The target, an HPt domain-containing protein from Desulfosporosinus: MNFTCRYDLKGFSNELGLPLKDMADLFSELIKEIKGELLEARNVLETRNLESLKQINHNIKGISANYRILDLYEQSCQISNALKISCDNQTLQSLFDNLFLTFESAVQEIIAFFAHEGIDISQ

The starting antibody Fv: VH: QVQLVQSGAEVKKPGASVKVSCKGSGKRFTFSGMHWVRQAPGQRLEWIGEIIPVIKIGKYNQKFKGRVTLTVDISASTAYMELSSLRSEDTAVYYCARLPRGGWVGDEIWGQGTLVTVSS VL: DVVMTQSPLSLPVTPGEPASISCRSSQSLLLEPFGTFLNWYLQKPGQSPQLLIYGASNRASGVPDRFSGSGSGTDFTLKISRVEAEDVGVYYCMQNLQSPLTFGQGTKVEIK

Predicted structure:
Amino acid sequence: MNFTCRYDLKGFSNELGLPLKDMADLFSELIKEIKGELLEARNVLETRNLESLKQINHNIKGISANYRILDLYEQSCQISNALKISCDNQTLQSLFDNLFLTFESAVQEIIAFFAHEGIDISQ
Amino acid sequence: QVQLVQSGAEVKKPGASVKVSCKGSGKRFTFSGMHWVRQAPGQRLEWIGEIIPVIKIGKYNQKFKGRVTLTVDISASTAYMELSSLRSEDTAVYYCARLPRGGWVGDEIWGQGTLVTVSS
Amino acid sequence: DVVMTQSPLSLPVTPGEPASISCRSSQSLLLEPFGTFLNWYLQKPGQSPQLLIYGASNRASGVPDRFSGSGSGTDFTLKISRVEAEDVGVYYCMQNLQSPLTFGQGTKVEIK
């Protein structure tokens, strides 16, 4: 049976020169950080603090690009564009809600990948 | 996150060690990899390694095989490169840099460089 | 390790004339869908390297449009359409797809 994951974490481990165990520790910390950023975005959206939203999205986009979390990166790019044109708050809320849903899905795939490799990163 | 500020020039004898610091700014120091690159006089740029601060794990160019150690102090937003068993060919300018991987240009920033001179 | 080979290594130029620098990698730098992992830098005397081109063809912020990059796969070119006096220095290509990150030998551009 071929295991499938949307993210080529084995290939990326080779590119970085990091064993999968170290990659698992890294991704556990990245998951915590992104989750914290997304929760803070909810608070900031209520007050429409656009500068804080830009910084939050910048952090998620940077993490996603550097660590090959493609669908988070693509949605963070959409949010970057929306922030440049000062989209209304309902549109920004919808984009961040979609980002959060994508993050939850990515977390499940990442956890499943490492579990398949014999490494538990779930809380 | 505009600036990386490195420690000052060092003069060392062969066999000694040197530790260069690189102070970042901004709150995102923890999750961005910090790269170290050197340049001997008249030579090409040469990658030494990278440290990922959140897990405090460094990856090293095998050329330096056990002579280089990368560390971080997250609370001080400072990365360190220590090179031991110095030789005259280690005379170079040492840079820290954030070098993003991928097609996205985010926070690429270089330090001002630190000259390390190894002479007897 | 990915070997980066530049040519020429020395490029004397007359101001106002075009310049072209080649870089070849020992293996493909393309990683779909993320793009091409080839950067160009200018290092002016006494300064840190300065990013000019990323992803083979994208100018970095603040870089004049006389600089352009092209190529894909393993063969890359940096062009300067009209060289100016401030363009002197050493130009490097670098791959950032795989560790160790590797640089070309450098091309010294100087006014003749």

The site was mostly helical. Acidic residues (E15, D22, D25, E29, E33, E37) lay among leucines (L16, L18, L26, L30), and a second stretch contributed A65, N66, Y67, R68, L70 and Y73. Binder residues carry the label VH or VL, unlabelled residues belong to the target, and numbering is sequential along each chain. All structures and outcomes here were predicted by computation, and none was tested experimentally.

The first variant changed I to K at VH position 57 and L to H at VL position 31, and was predicted to improve binding. In CDR-H2, VH K57 kept the isoleucine's packing against D22 and added a salt bridge, a plausible source of the gain, although neither change was tried alone. VL position 31 still only grazed the target, and VH K59 lost contact with L18. This variant became the working design.

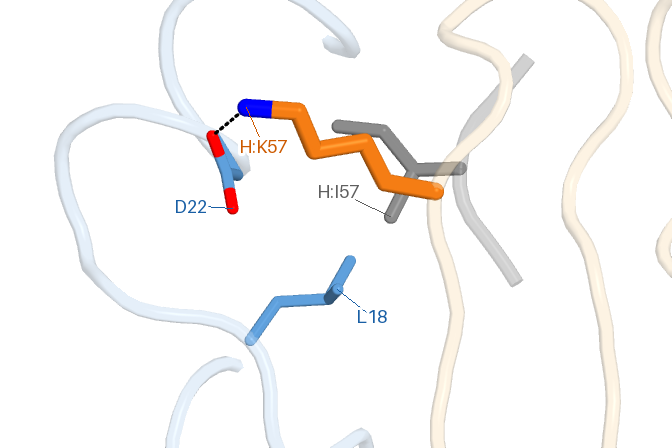
I to K at VH position 57, with L18 and D22; old side chains are gray, new ones orange and target residues blue. The close-ups each come from a single predicted structure, whose polar contacts are dashed; a bond that most other predictions lack is treated as absent in the text.

Between the working design and a variant with R to K at VH position 101 and F to W at VL position 37, the better predicted binder was by far the working design. The lysine, in CDR-H3, lost the arginine's packing on L16 and placed its positive charge near R68. The tryptophan only brushed R68, where phenylalanine had packed. Either change could have been costly.

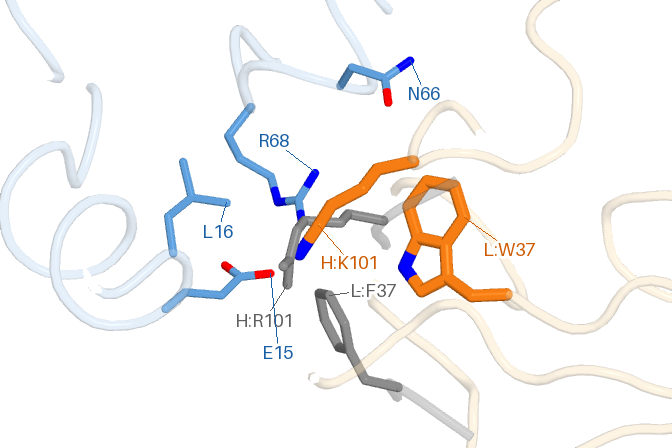
R to K at VH position 101 and F to W at VL position 37, with E15, L16, N66 and R68.

The variant with W to I at VH position 104 was expected to bind much as the working design did. Both side chains lay against A65 and Y73, suggesting that this patch did not need a large aromatic ring. The change was not kept.

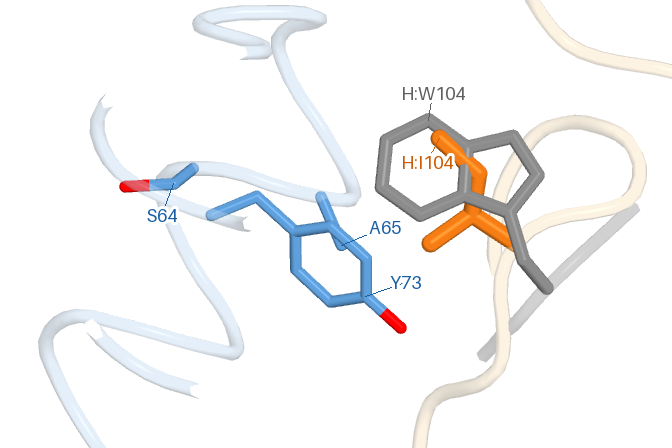
W to I at VH position 104, with S64, A65 and Y73.

With D to E at VH position 107 and F to N at VL position 34, predicted affinity roughly equalled that of the working design, which was retained. VH E107 scarcely reached H58. VL N34 still met R68, but both it and VL P33 lost L70, perhaps offset by new packing between VH W104 and R68.

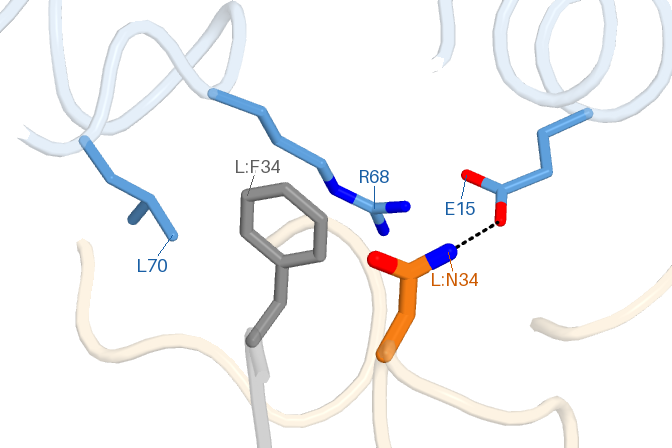
F to N at VL position 34, with E15, R68 and L70.

Introduced together, I to V at VH position 55 and P to N at VL position 33 were predicted to impair binding. The shorter valine left D25 and L26 for L18 and D22, whereas the asparagine preserved the proline's contact with L70. This made the valine the likelier cause.

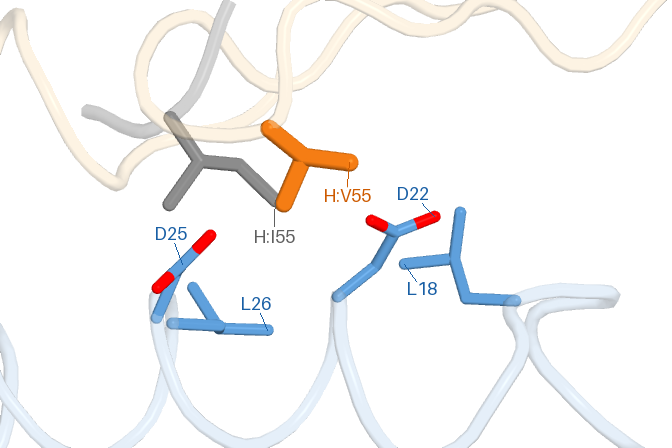
I to V at VH position 55, with L18, D22, D25 and L26.

Set against a variant with D to N at VH position 107 and F to E at VL position 37, the working design was the better predicted binder. Neither residue at VH position 107 held a steady contact. VL E37 replaced packing on R68 with a salt bridge, and VH R101 came close to the like charge of R68. An aromatic face apparently suited this arginine better than an opposite charge did.

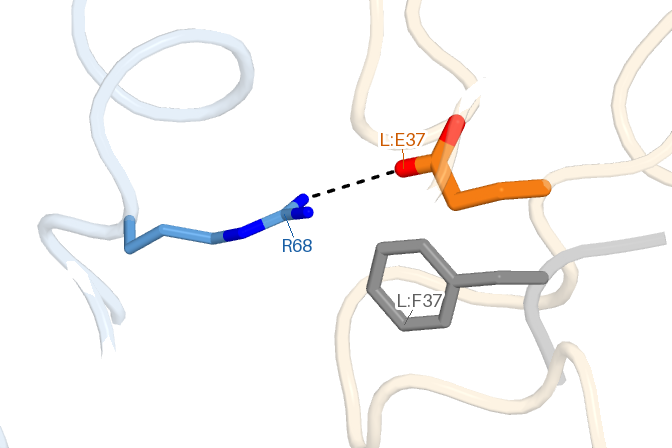
F to E at VL position 37, with R68.

The variant with I to Y at VH position 55 and F to W at VL position 37 was expected to bind far less tightly than the working design. The original residues had rested on D25 and L26, and on R68, respectively. Larger rings may not have fitted, but the complex could not be modelled reliably enough to tell.

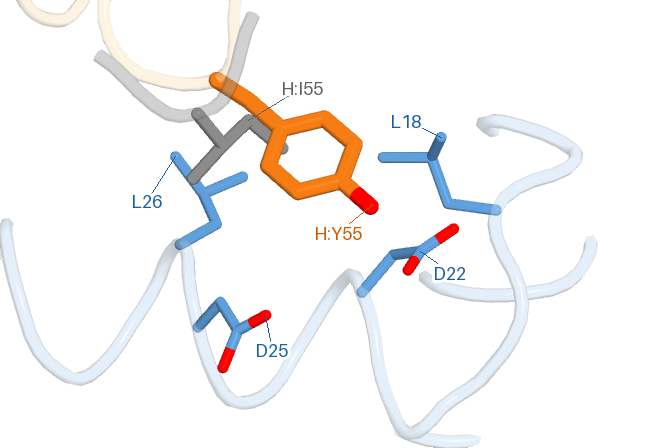
I to Y at VH position 55, with L18, D22, D25 and L26.

The predicted affinity conferred by I to L at VH position 55 and S to G at VL position 99 trailed that of the working design. Leucine retained D25 and L26, and glycine gave up only glancing contact with E15 and L16. The contacts did not clearly explain the loss.

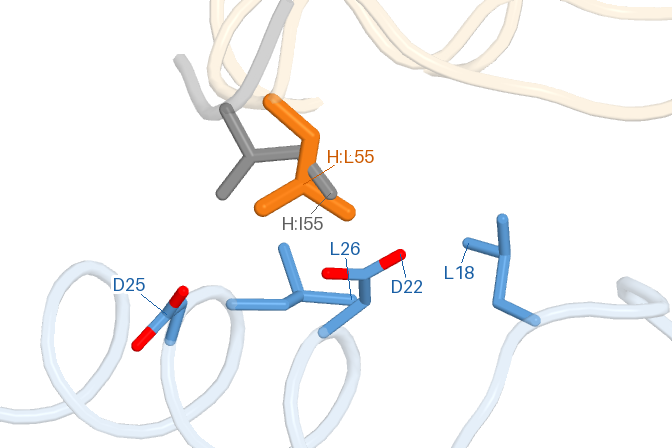
I to L at VH position 55, with L18, D22, D25 and L26.

In CDR-H1, F to K at VH position 31 and S to T at VH position 32 were predicted to impair binding severely. The phenylalanine had packed against E29 and E33 and made a backbone hydrogen bond to Y67. Lysine kept only E33, adding a salt bridge that apparently did not compensate. Threonine lost the serine's faint contact with N66 and Y67.

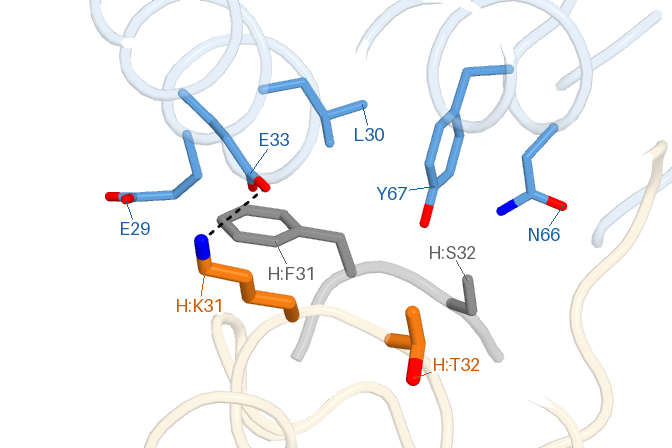
F to K at VH position 31 and S to T at VH position 32, with E29, L30, E33, N66 and Y67.

Between the working design and a variant with W to L at VH position 104 and P to N at VL position 33, the better predicted binder was the variant. Local contacts did not explain this: leucine kept Y73 but not A65, and asparagine only skimmed L70. The benefit may have been indirect, since VH K27 now packed against E33 and VH R101 against F12. Both changes were carried forward.

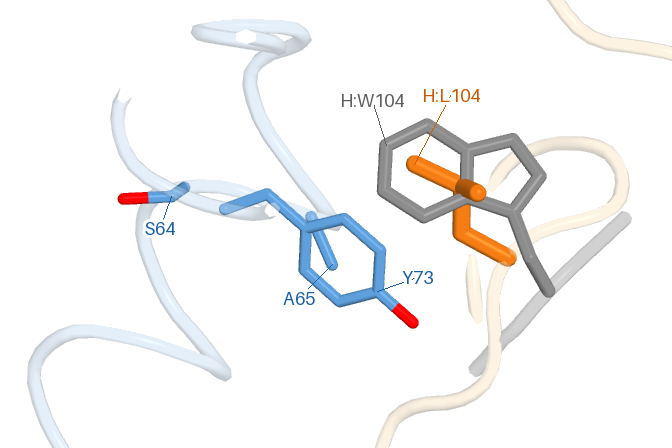
W to L at VH position 104, with S64, A65 and Y73.

The variant with R to L at VH position 101 was expected to bind much more weakly than the new working design. Leucine preserved contact with L16 and N66, including the backbone hydrogen bond, and added Y67. However, it lost F12, and VH K27 lost a salt bridge to E37. Hydrophobic packing seemed unable to replace arginine's reach and polar tip.

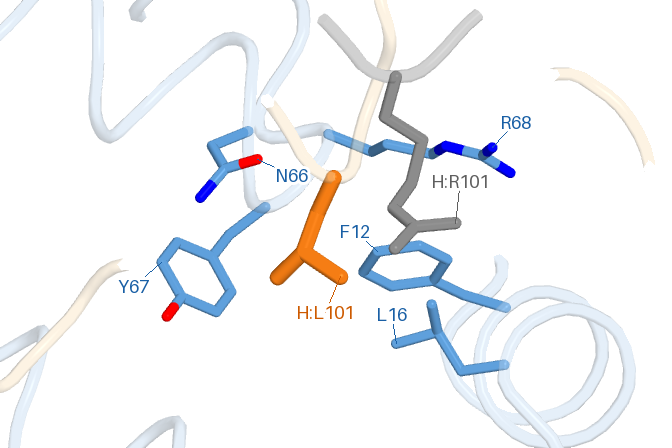
R to L at VH position 101, with F12, L16, N66, Y67 and R68.

With F to L at VL position 34, computed affinity about matched that of the working design. Leucine covered R68 and L70 as phenylalanine had, so the ring appeared dispensable. The working design stayed unchanged.

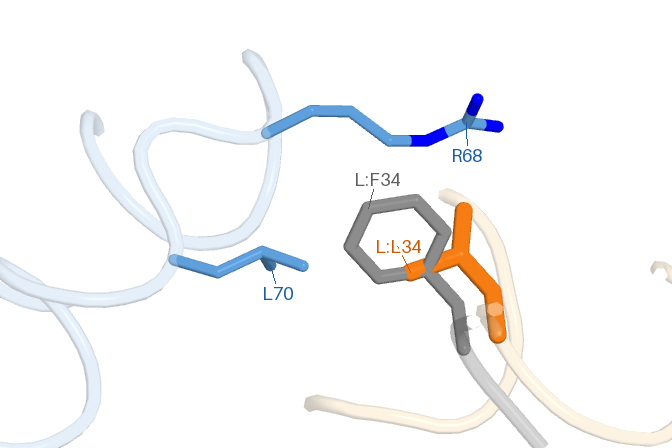
F to L at VL position 34, with R68 and L70.

Introducing F to Y at VH position 31 and I to W at VH position 55 was predicted to impair binding greatly. VH F31 had lain against E29, L30 and E33, and VH I55 against D25 and L26. No dependable model of the new complex emerged, so crowding by the larger side chains remained a conjecture.

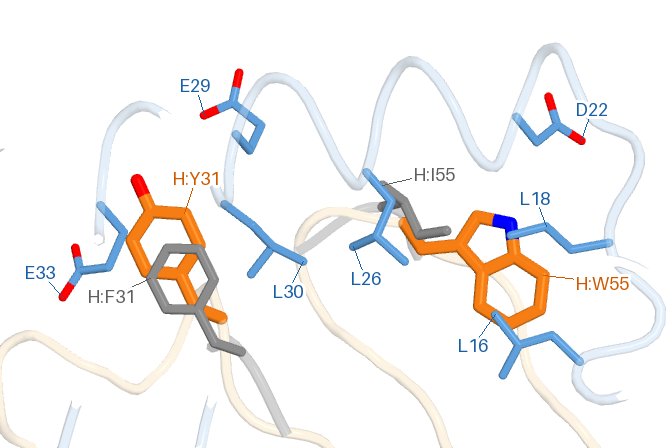
F to Y at VH position 31 and I to W at VH position 55, with L16, L18, D22, L26, E29, L30 and E33.

When I to V at VH position 55 was tried alone, the better predicted binder was the working design. Valine again traded D25 and L26 for L18 and D22, and VH K27 lost its packing on E33 and its salt bridge to E37. Removing a single methylene group seemed enough to alter how the binder sat.

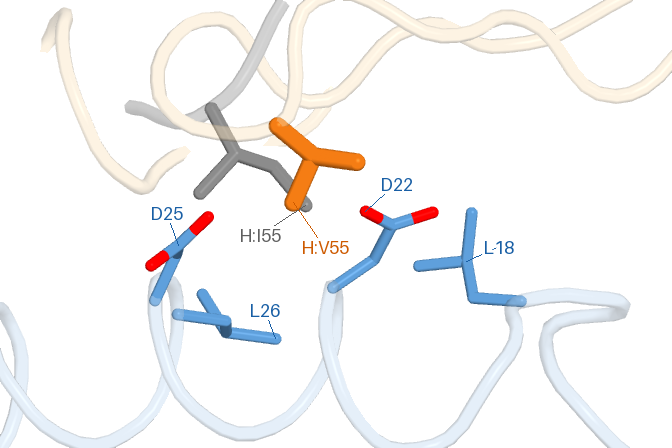
I to V at VH position 55, with L18, D22, D25 and L26.

The variant with K to I at VH position 27 and R to M at VH position 101 was expected to bind far less tightly than the working design. Isoleucine forfeited the salt bridges to E33 and E37, although VH R28 took over E33. Methionine still touched N66 but lost F12, L16 and the backbone hydrogen bond. Both changes plausibly contributed.

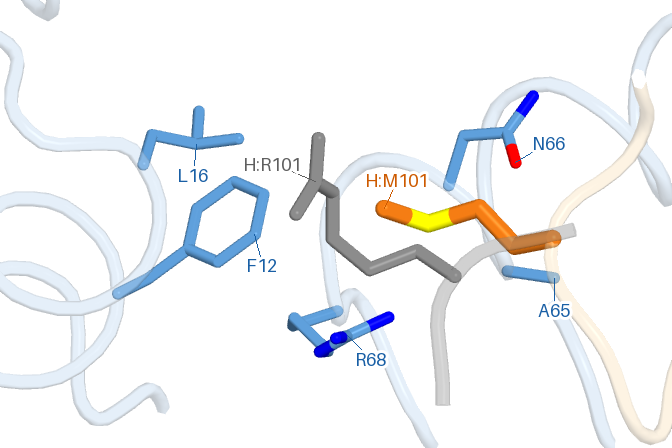
R to M at VH position 101, with F12, L16, A65, N66 and R68.

The predicted affinity conferred by H to R at VL position 31 exceeded that of the working design. Histidine had only brushed E15 and R68, whereas the longer, positively charged arginine formed a salt bridge with E15, the likely source of the gain. New packing included VL L97 on E15 and VH V105 on Y73, while VH K27 and VH R101 gave up some of theirs. The change was kept.

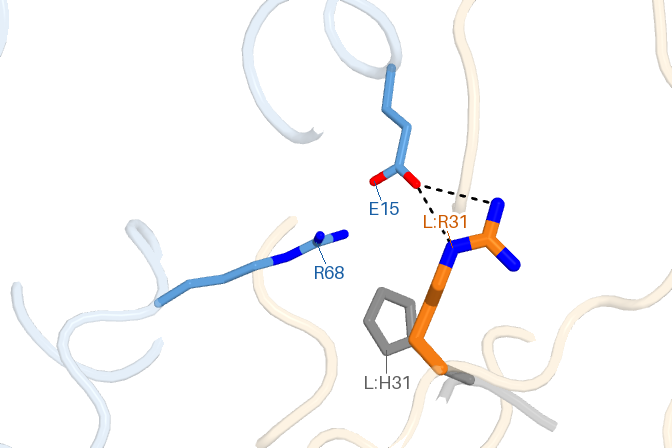
H to R at VL position 31, with E15 and R68.

The best design overall combined VH K57, VH L104, VL R31 and VL N33. Its interface was modelled with confidence, and it was predicted to bind far better than the start.

Its sequence: VH: QVQLVQSGAEVKKPGASVKVSCKGSGKRFTFSGMHWVRQAPGQRLEWIGEIIPVIKKGKYNQKFKGRVTLTVDISASTAYMELSSLRSEDTAVYYCARLPRGGLVGDEIWGQGTLVTVSS VL: DVVMTQSPLSLPVTPGEPASISCRSSQSLLRENFGTFLNWYLQKPGQSPQLLIYGASNRASGVPDRFSGSGSGTDFTLKISRVEAEDVGVYYCMQNLQSPLTFGQGTKVEIK

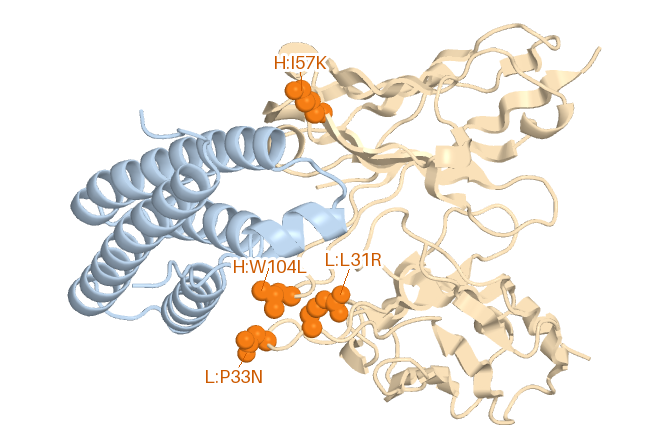
The final complex, with the target pale blue, the binder pale orange and side chains that differ from the start as orange spheres.

The predictions favored long, positive side chains facing the target's acids: VH K57 at D22, VL R31 at E15, and VH K27 at E33 and E37. They also favored arginine at VH position 101, against L16 and hydrogen bonded to E15 and N66. The preferred hydrophobic contacts were VH F31 on E29, L30 and E33, VH I55 on D25 and L26, and VL F37 on R68. VH position 104 and VL position 34 were more tolerant and accepted smaller aliphatic residues. Although several changes were seen only in pairs, the predictions argued against replacing VH R101 or VH I55, and against putting charges or larger rings at VH position 31 or VL position 37.